# Minibinder interface with ribosomal protein uL6

The target is the bacterial large ribosomal subunit protein uL6.

Target sequence: MSRIGRLPVPVPAGVDVTIDGQEVTVKGPKGTLSRTICEPLSVTRQEDGSILVTRPDDERRSRSLHGLSRTLIHNMMVGVTQGHEKNLEIVGTGYRVAAKGQGIELSLGFSHTVTVEPPEGITLTVDGNLKIKVSGISKEQVGEVAANIRKIRPPEPYKGKGVRYAGENVRRKVGKAGK

Starting binder sequence: DEAEERRIRRLRREAERAAEAALDYREEYGVSTDLSQFEGMSPEDEELFNRLALAFQRYIRAQLRRARRRAARQ

Computed backbone of the complex, before any changes:
């Protein structure tokens, strides 16, 4: 059994956790999240208030579901207290982003602009014309939205042009005559 | 009703496929199949984790919606 997976998840101050069978609800200053934990895993509250996830065996699937469930609970705690964000950067001459209502409009070298509307629970913020912040209380949703924006034009390996995560090192190839 | 049942089965299969993809990635690259290692994950591993988490939540939301509709028909 993994030692990390057996450690209880601490509950931050200002957070209320409710466990109803397999359903875990986490309420904090920034909002409320609910997740259902996969059977056959168990979720219990410890005497110190922390949350323990247990698994019935050490089989590959049980270990993965155990880690997933513990991670989801941790992400909920952080989400409802601090929130989650993912920052994107645009690289390339003539590439840009602008706010458009609650969404964004990207100019990425296509014959048309691309408009992205945030799903419920996600805020899209632009900084200048080259930076995008994806914010929300669900880390998983923030990650999915950020990944979908990056996929519109991912960074290419020669000049690094495209949409990348902030601080992402894009592997570059040196152009050769005759390629 | 039948369309809803079909959707729920599809969502279950999607969640199962996402779980297998995450396990296959970790097995292929020699990383622990225990997803308890949350920090330090590669971007690819993090994307697989997020996809798995969302697939299960979509499946669970559909089940809860169905349960509420069944209770309302009582």
């Amino acid at each position: 059994m993994s030692r990390i997976g057996r450690l209880p998840v601490p509950v931050p101050a200002g957070v209320d956790v409710t466990i109803d069978g397999q359903e875990v609800t986490v309420k904090g200053p920034k909002g409320t999240l609910s997740r259902t934990i996969c059977e056959p895993l168990s979720v219990t509250r410890q005497e110190d208030g922390s949350i323990l996830v247990t698994r019935p065996d050490d089989e590959r699937r049980s270990r993965s579901l155990h880690g997933l469930s513990r991670t989801l609970i941790h992400n909920m705690m952080v989400g409802v207290t601090q929130g989650h964000e993912k920052n994107l950067e645009i690289v390339g001459t003539g590439y840009r982003v602008a706010a458009k209502g609650q969404g964004i409009e990207l100019s990425l070298g296509f014959s048309h602009t691309v408009t992205v509307e945030p799903p419920e629970g996600i805020t899209l913020t632009v900084d200048g014309n080259l930076k995008i912040k994806v914010s929300g209380i669900s880390k998983e949703q923030v990650g999915e939205v950020a990944a979908n924006i990056r996929k519109i034009r991912p960074p290419e390996p020669y000049k690094g042009k495209g949409v990348r995560y902030a601080g992402e090192n894009v592997r570059r190839k040196v152009g050769k005559a005759g390629k | 009703d039948e369309a809803e049942e079909r959707r729920i089965r599809r969502l279950r299969r999607e969640a199962e496929r996402a779980a297998e993809a995450a396990l296959d990635y970790r097995e292929e690259y020699g990383v622990s199949t225990d997803l308890s290692q949350f920090e330090g994950m590669s971007p690819e591993d993090e994307e697989l984790f997020n996809r798995l988490a969302l697939a299960f939540q979509r499946y669970i939301r559909a089940q809860l919606r169905r349960a509420r509709r069944r209770a309302a028909r009582q």

All structures and binding effects described here are computed predictions, and none has been measured.

## The second helix and the loop before it

Round 1 changes L to F at position 54, in the binder's second helix, and the variant ranks lower than the starting design. The leucine lies against target E140, Q141 and E144, whose side chains offer nonpolar carbons beneath their polar tips. The model cannot place the phenylalanine variant reliably, so no new contacts explain the drop. The starting design remains the incumbent, the best so far and the base for the next mutation.

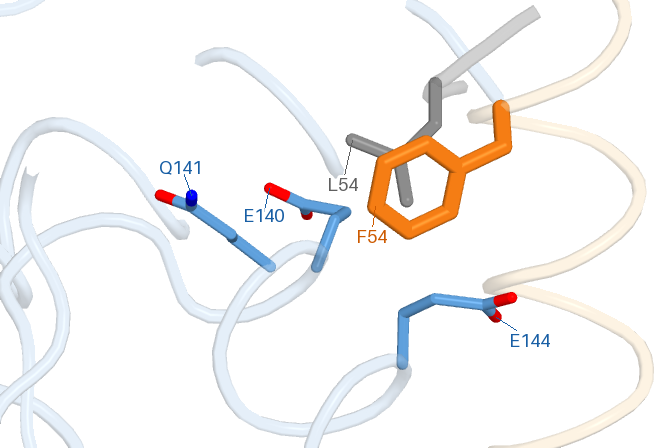
L to F at position 54 beside target E140, Q141 and E144, with the old side chain gray, the new one orange and target residues blue. Dashes in these pictures mark polar contacts in a single prediction; only those that persist from model to model count as bonds in the text.

Round 2 makes F to T at position 38, in the binder's loop, and is predicted to be harmful. The phenylalanine rests on target R70 and T71, while the threonine variant has no dependable bound arrangement. A small polar side chain probably cannot cover the surface that the ring does. The binder keeps F38.

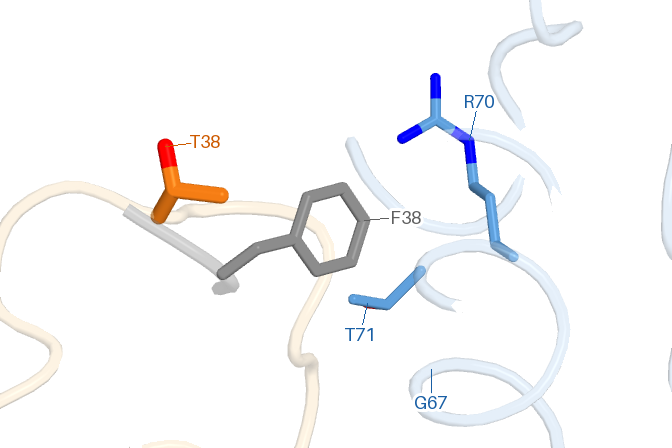
F to T at position 38, with the variant overlaid on the earlier pose, near target G67, R70 and T71.

In round 3, E to D at position 47 scores below the incumbent. This second-helix glutamate only grazes target A147, and with aspartate the binder's placement becomes uncertain. The mutation keeps the charge and removes one methylene, so reach may matter, but so faint a contact does not explain the result. E47 stays.

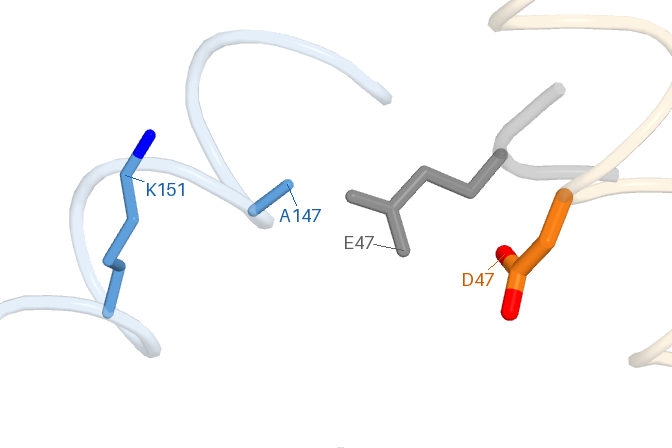
E to D at position 47, with target A147 and K151.

With F to I at position 49, round 4 gives a design that is less likely to bind, by the model. From the second helix, the ring meets target L68, T71, L72 and E140, a largely nonpolar patch. The variant finds no trustworthy fit. Isoleucine is also hydrophobic, but it is shorter and branches near the backbone, which suggests that size and shape matter here. F49 is retained.

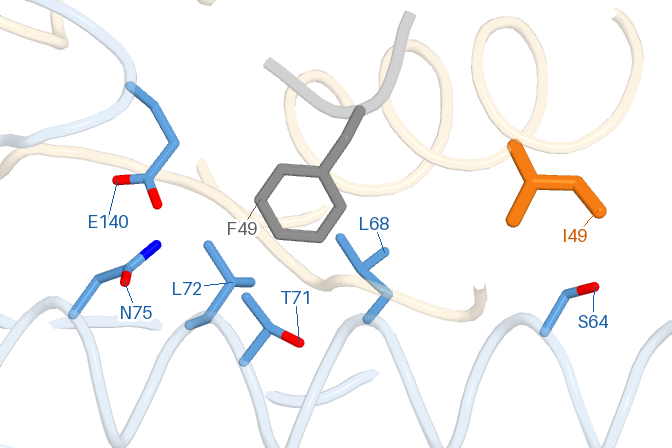
F to I at position 49, with the variant overlaid on the earlier pose, among target L68, T71, L72 and E140.

Round 5 puts L to F at position 52, one helical turn along, and is predicted to be harmless, with no gain. Both side chains lean on target L68. Elsewhere, binder R51 moves away from the like charge of target K151, and binder A53 loses touch with target E140. The larger ring finds no additional partner, and the incumbent stands.

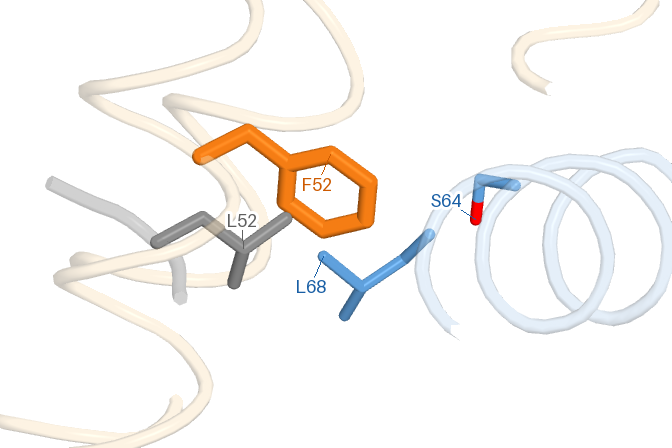
L to F at position 52, next to target S64 and L68.

## Both helices and the middle of the interface

Round 6 combines E to D at position 16, Y to H at position 29 and I to A at position 60, and ranks far higher. In the binder's first helix, D16 brushes target R61 where the glutamate has no lasting contact, and position 29 has no stable partner with either residue. In the second helix, alanine sits against target T36 as isoleucine does.

Other contacts shift too: binder L35, S36 and L64 gain target L68, G67 and E23 respectively, while binder F38 leaves target R70. A smaller residue at position 60 may let the helix settle closer, but no single mutation can be credited. All three pass into the new incumbent.

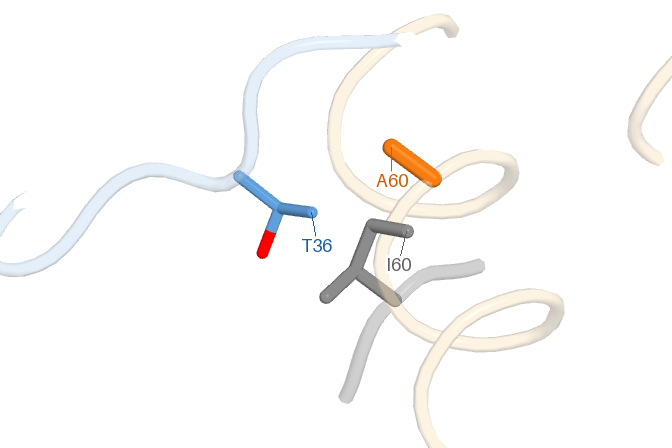
I to A at position 60, facing target T36.

Round 7, F to Y at position 49, scores about level with the incumbent. Tyrosine keeps the ring's contacts with target L68 and T71. Binder P43 gains target E168, while binder N50 parts from target E140 and binder R51 from target K151. Taken with round 4, this suggests that the site favors an aromatic ring and tolerates an added hydroxyl. F49 stays.

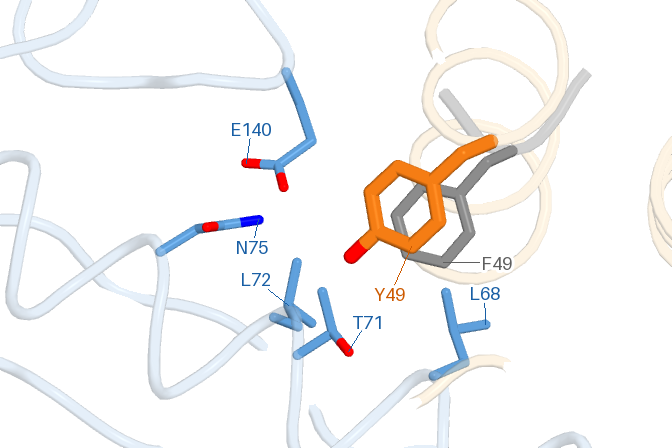
F to Y at position 49, with target L68, T71, L72, N75 and E140.

Round 8 repeats L to F at position 54 on the current incumbent, and the variant ranks higher. Both residues lie against target E140 and E144. The gains appear farther along the helix, where binder Q57 adds a hydrogen bond to target T36 and binder Q63 makes one to the backbone of target E39. The same mutation is predicted to be harmful in round 1, so its effect depends on the background; perhaps the round 6 mutations seat the binder in a way that accommodates the ring. F54 is carried forward.

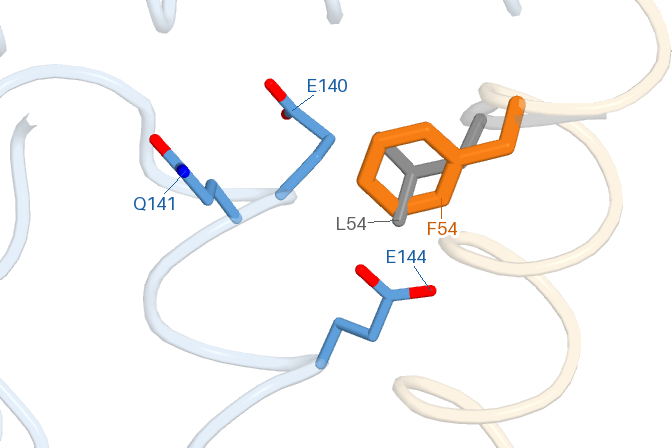
L to F at position 54, against target E140, Q141 and E144.

## The far end of the second helix and the loop

In round 9, L to Y at position 64 ranks about the same. Leucine touches target T36. Tyrosine keeps that contact, extends to target Q22 and E23, and hydrogen bonds to the backbone of target D20. However, salt bridges from binder E20 to target R60 and from binder R68 to target E23 disappear. Gains and losses plausibly cancel, and L64 remains.

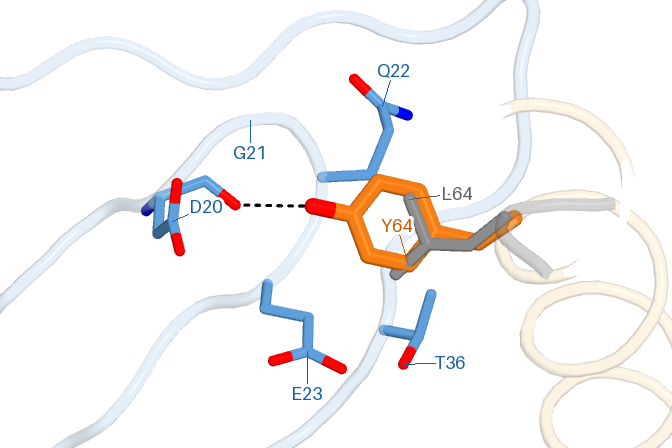
L to Y at position 64, near target D20, G21, Q22, E23 and T36.

Round 10 brings together L to V at position 35, F to L at position 38 and L to R at position 64, and scores far below the incumbent. In the binder's loop, L35 nestles against target S64, G67 and L68, with a backbone hydrogen bond to target T71; valine retains only G67. Binder F38 covers target T71 and H74, whereas leucine reaches only T71.

Binder R64 forms salt bridges with target D20 and E23, and binder E46 gains one with target K139. Yet binder R68 loses its bridge to target E23, and binder Q57 its hydrogen bonds to target T36. The new charge pairs apparently cannot offset these losses and the thinner loop packing, though the mutations' separate effects are unknown. None is kept.

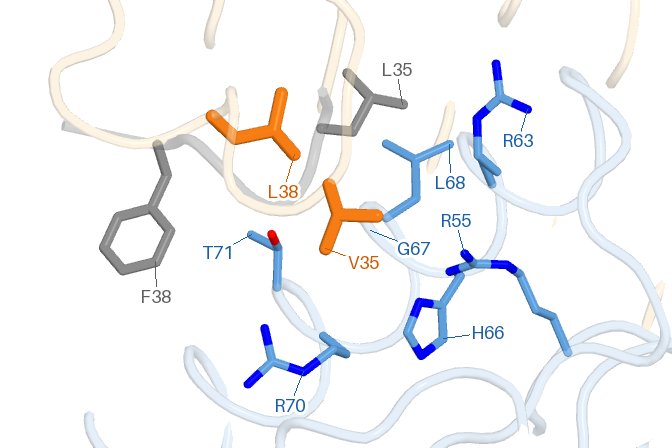
L to V at position 35 and F to L at position 38, with the old binder overlaid on the new pose, near target G67, L68, R70 and T71.

Round 11 makes L to E at position 35, S to E at position 36 and Q to E at position 57, leaving the design far less likely to bind, by the model. Binder L35 and S36 both lie against the target helix at G67. Their replacements make only glancing contacts, E35 with target I4 and G5, and E36 with target T71. Burying carboxylates on an uncharged surface is costly, which may displace the loop.

Binder E57 trades the glutamine's hydrogen bonds to target T36 for a salt bridge with target R35. Binder D24 also pairs with target R60, while binder Q63 loses its bond to target E39. The blame cannot be divided among the mutations, and all are dropped.

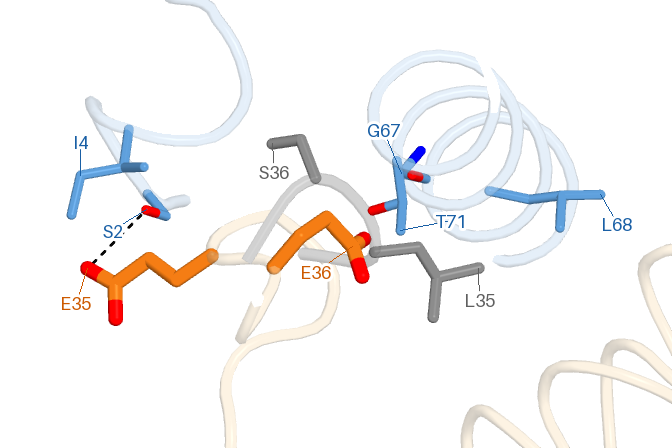
L to E at position 35 and S to E at position 36, with the old binder overlaid on the new pose, near target S2, I4, G67, L68 and T71.

## Along target residues R35 to E39

Round 12 changes Q to M at position 63 and is predicted to be neutral. Glutamine hydrogen bonds to the backbone of target E39, while methionine finds no regular partner. Binder E46 gains a salt bridge with target K139, and binder F54 reaches target Q141. Either the lost bond matters little or these gains balance it. The incumbent keeps Q63.

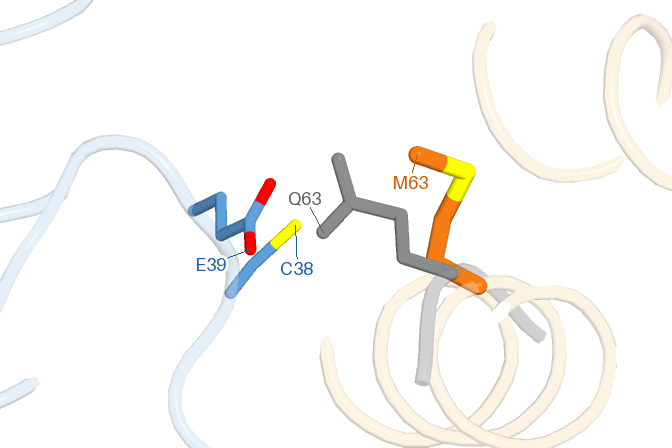
Q to M at position 63, beside target C38 and E39.

Q to Y at position 57, in round 13, ranks lower. The glutamine lies along target R35 and T36 and hydrogen bonds to both the backbone and side chain of T36. Tyrosine merely skims those residues, although binder R61 gains a salt bridge with target E23. An amide can donate and accept hydrogen bonds within a small space, and probably suits this strand better than a bulky ring. Q57 stays.

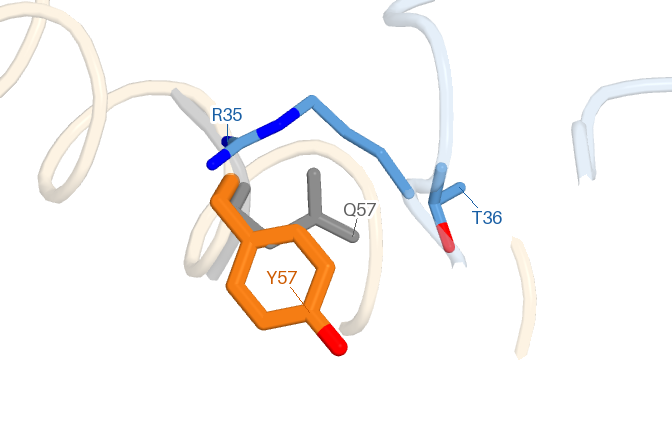
Q to Y at position 57, with target R35 and T36.

## Around target S64 and T36

Round 14 introduces A to L at position 19, in the binder's first helix, and is predicted to be helpful. Alanine makes no persistent contact, whereas leucine reaches target S64, which binder L35 also touches. The longer side chain likely extends the packing next to the loop. This variant becomes the incumbent.

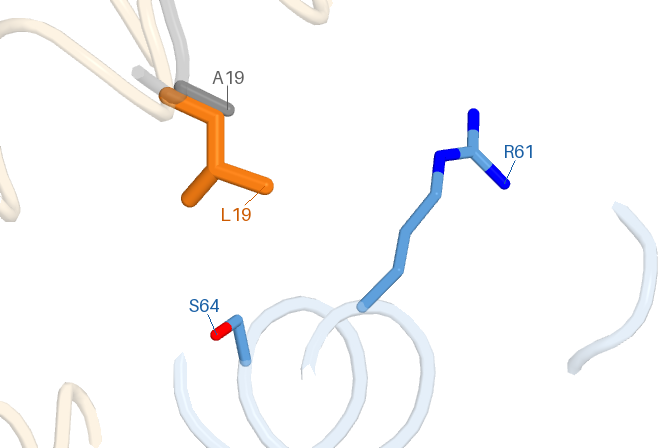
A to L at position 19, near target R61 and S64.

In round 15, L to T at position 35 scores below the incumbent. Threonine keeps the contacts with target S64 and G67 and the backbone hydrogen bond to target T71. It also bonds to the backbone of target S64 and L68, but gives up leucine's nonpolar contact with L68. Hydrophobic bulk seems to be worth more here than added hydrogen bonds, which must replace bonds to water. L35 is retained.

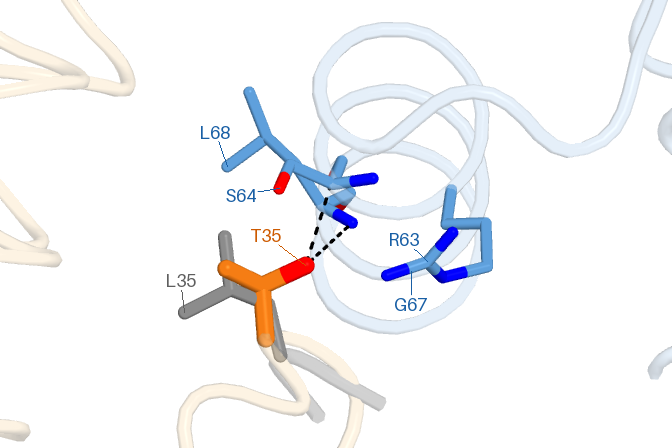
L to T at position 35, among target R63, S64, G67 and L68.

Round 16 joins R to Q at position 12, F to A at position 49 and A to S at position 60, and the set is predicted to be harmful. Binder Q12 removes a positive charge near target R61 and touches it only lightly. Binder S60 meets target T36 and C38 just as alanine does. Binder A49, however, loses the ring's hold on target L68, T71 and L72. Packing also lapses between binder F56 and target L68, and between binder Q57 and target T36. The missing ring is the likeliest cause given round 4, though it is not isolated here. The incumbent is unchanged.

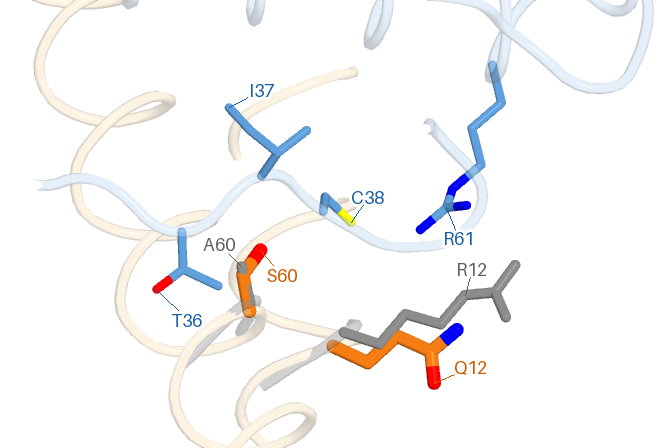
A to S at position 60 and R to Q at position 12, with target T36, I37, C38 and R61.

Round 17, R to Q at position 61 of the binder, ranks about even with the incumbent. Arginine has only marginal contact with target S34 and T36, and glutamine with T36 alone. This second-helix position appears to contribute little with either residue, and the arginine stays.

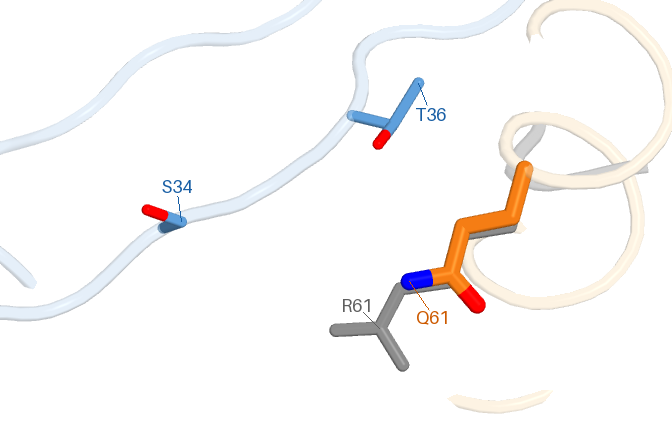
R to Q at binder position 61, next to target S34 and T36.

## The whole interface

The best design overall is the incumbent from round 14, which ranks far higher than the start and has a confidently predicted interface. It carries E to D at position 16, A to L at position 19, Y to H at position 29, L to F at position 54 and I to A at position 60.

Final binder sequence: DEAEERRIRRLRREADRALEAALDYREEHGVSTDLSQFEGMSPEDEELFNRLAFAFQRYARAQLRRARRRAARQ

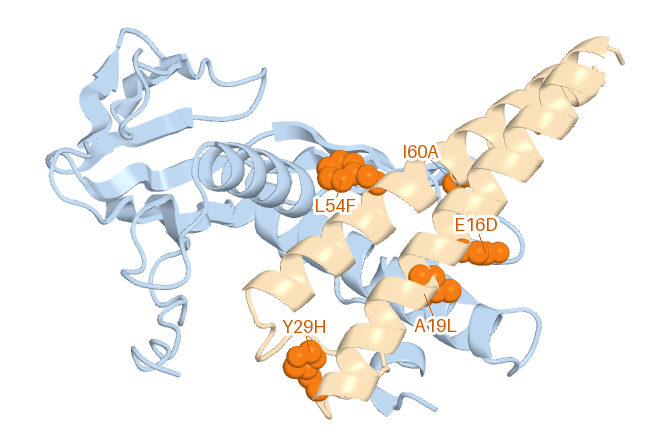
The final complex, with the target pale blue, the binder pale orange and side chains that differ from the start as orange spheres.

The predictions favor a binder that covers the target helix from S64 to H74 with sizeable hydrophobic side chains. That means leucine at binder positions 19 and 35, phenylalanine at 38, phenylalanine or tyrosine at 49, and leucine or phenylalanine at 52. Against target E140 and E144, phenylalanine is preferred at binder position 54, but only in the background containing D16, H29 and A60, which are favored as a group.

Along target R35 and T36, the model prefers glutamine at binder position 57, apparently for its hydrogen bonds. It also prefers glutamate to aspartate at binder position 47, which in the final design reaches target A147 and hydrogen bonds to target Y165. Modelled salt bridges to target D20, E23, R60, R61 and K86 surround these contacts, and binder positions 61, 63 and 64 tolerate the single mutations tried.

The predictions argue against smaller or acidic residues in place of the loop's hydrophobic anchors, against removing the ring at binder position 49, and against tyrosine at 57. In these variants, extra salt bridges or hydrogen bonds do not make up for lost packing on the target helix.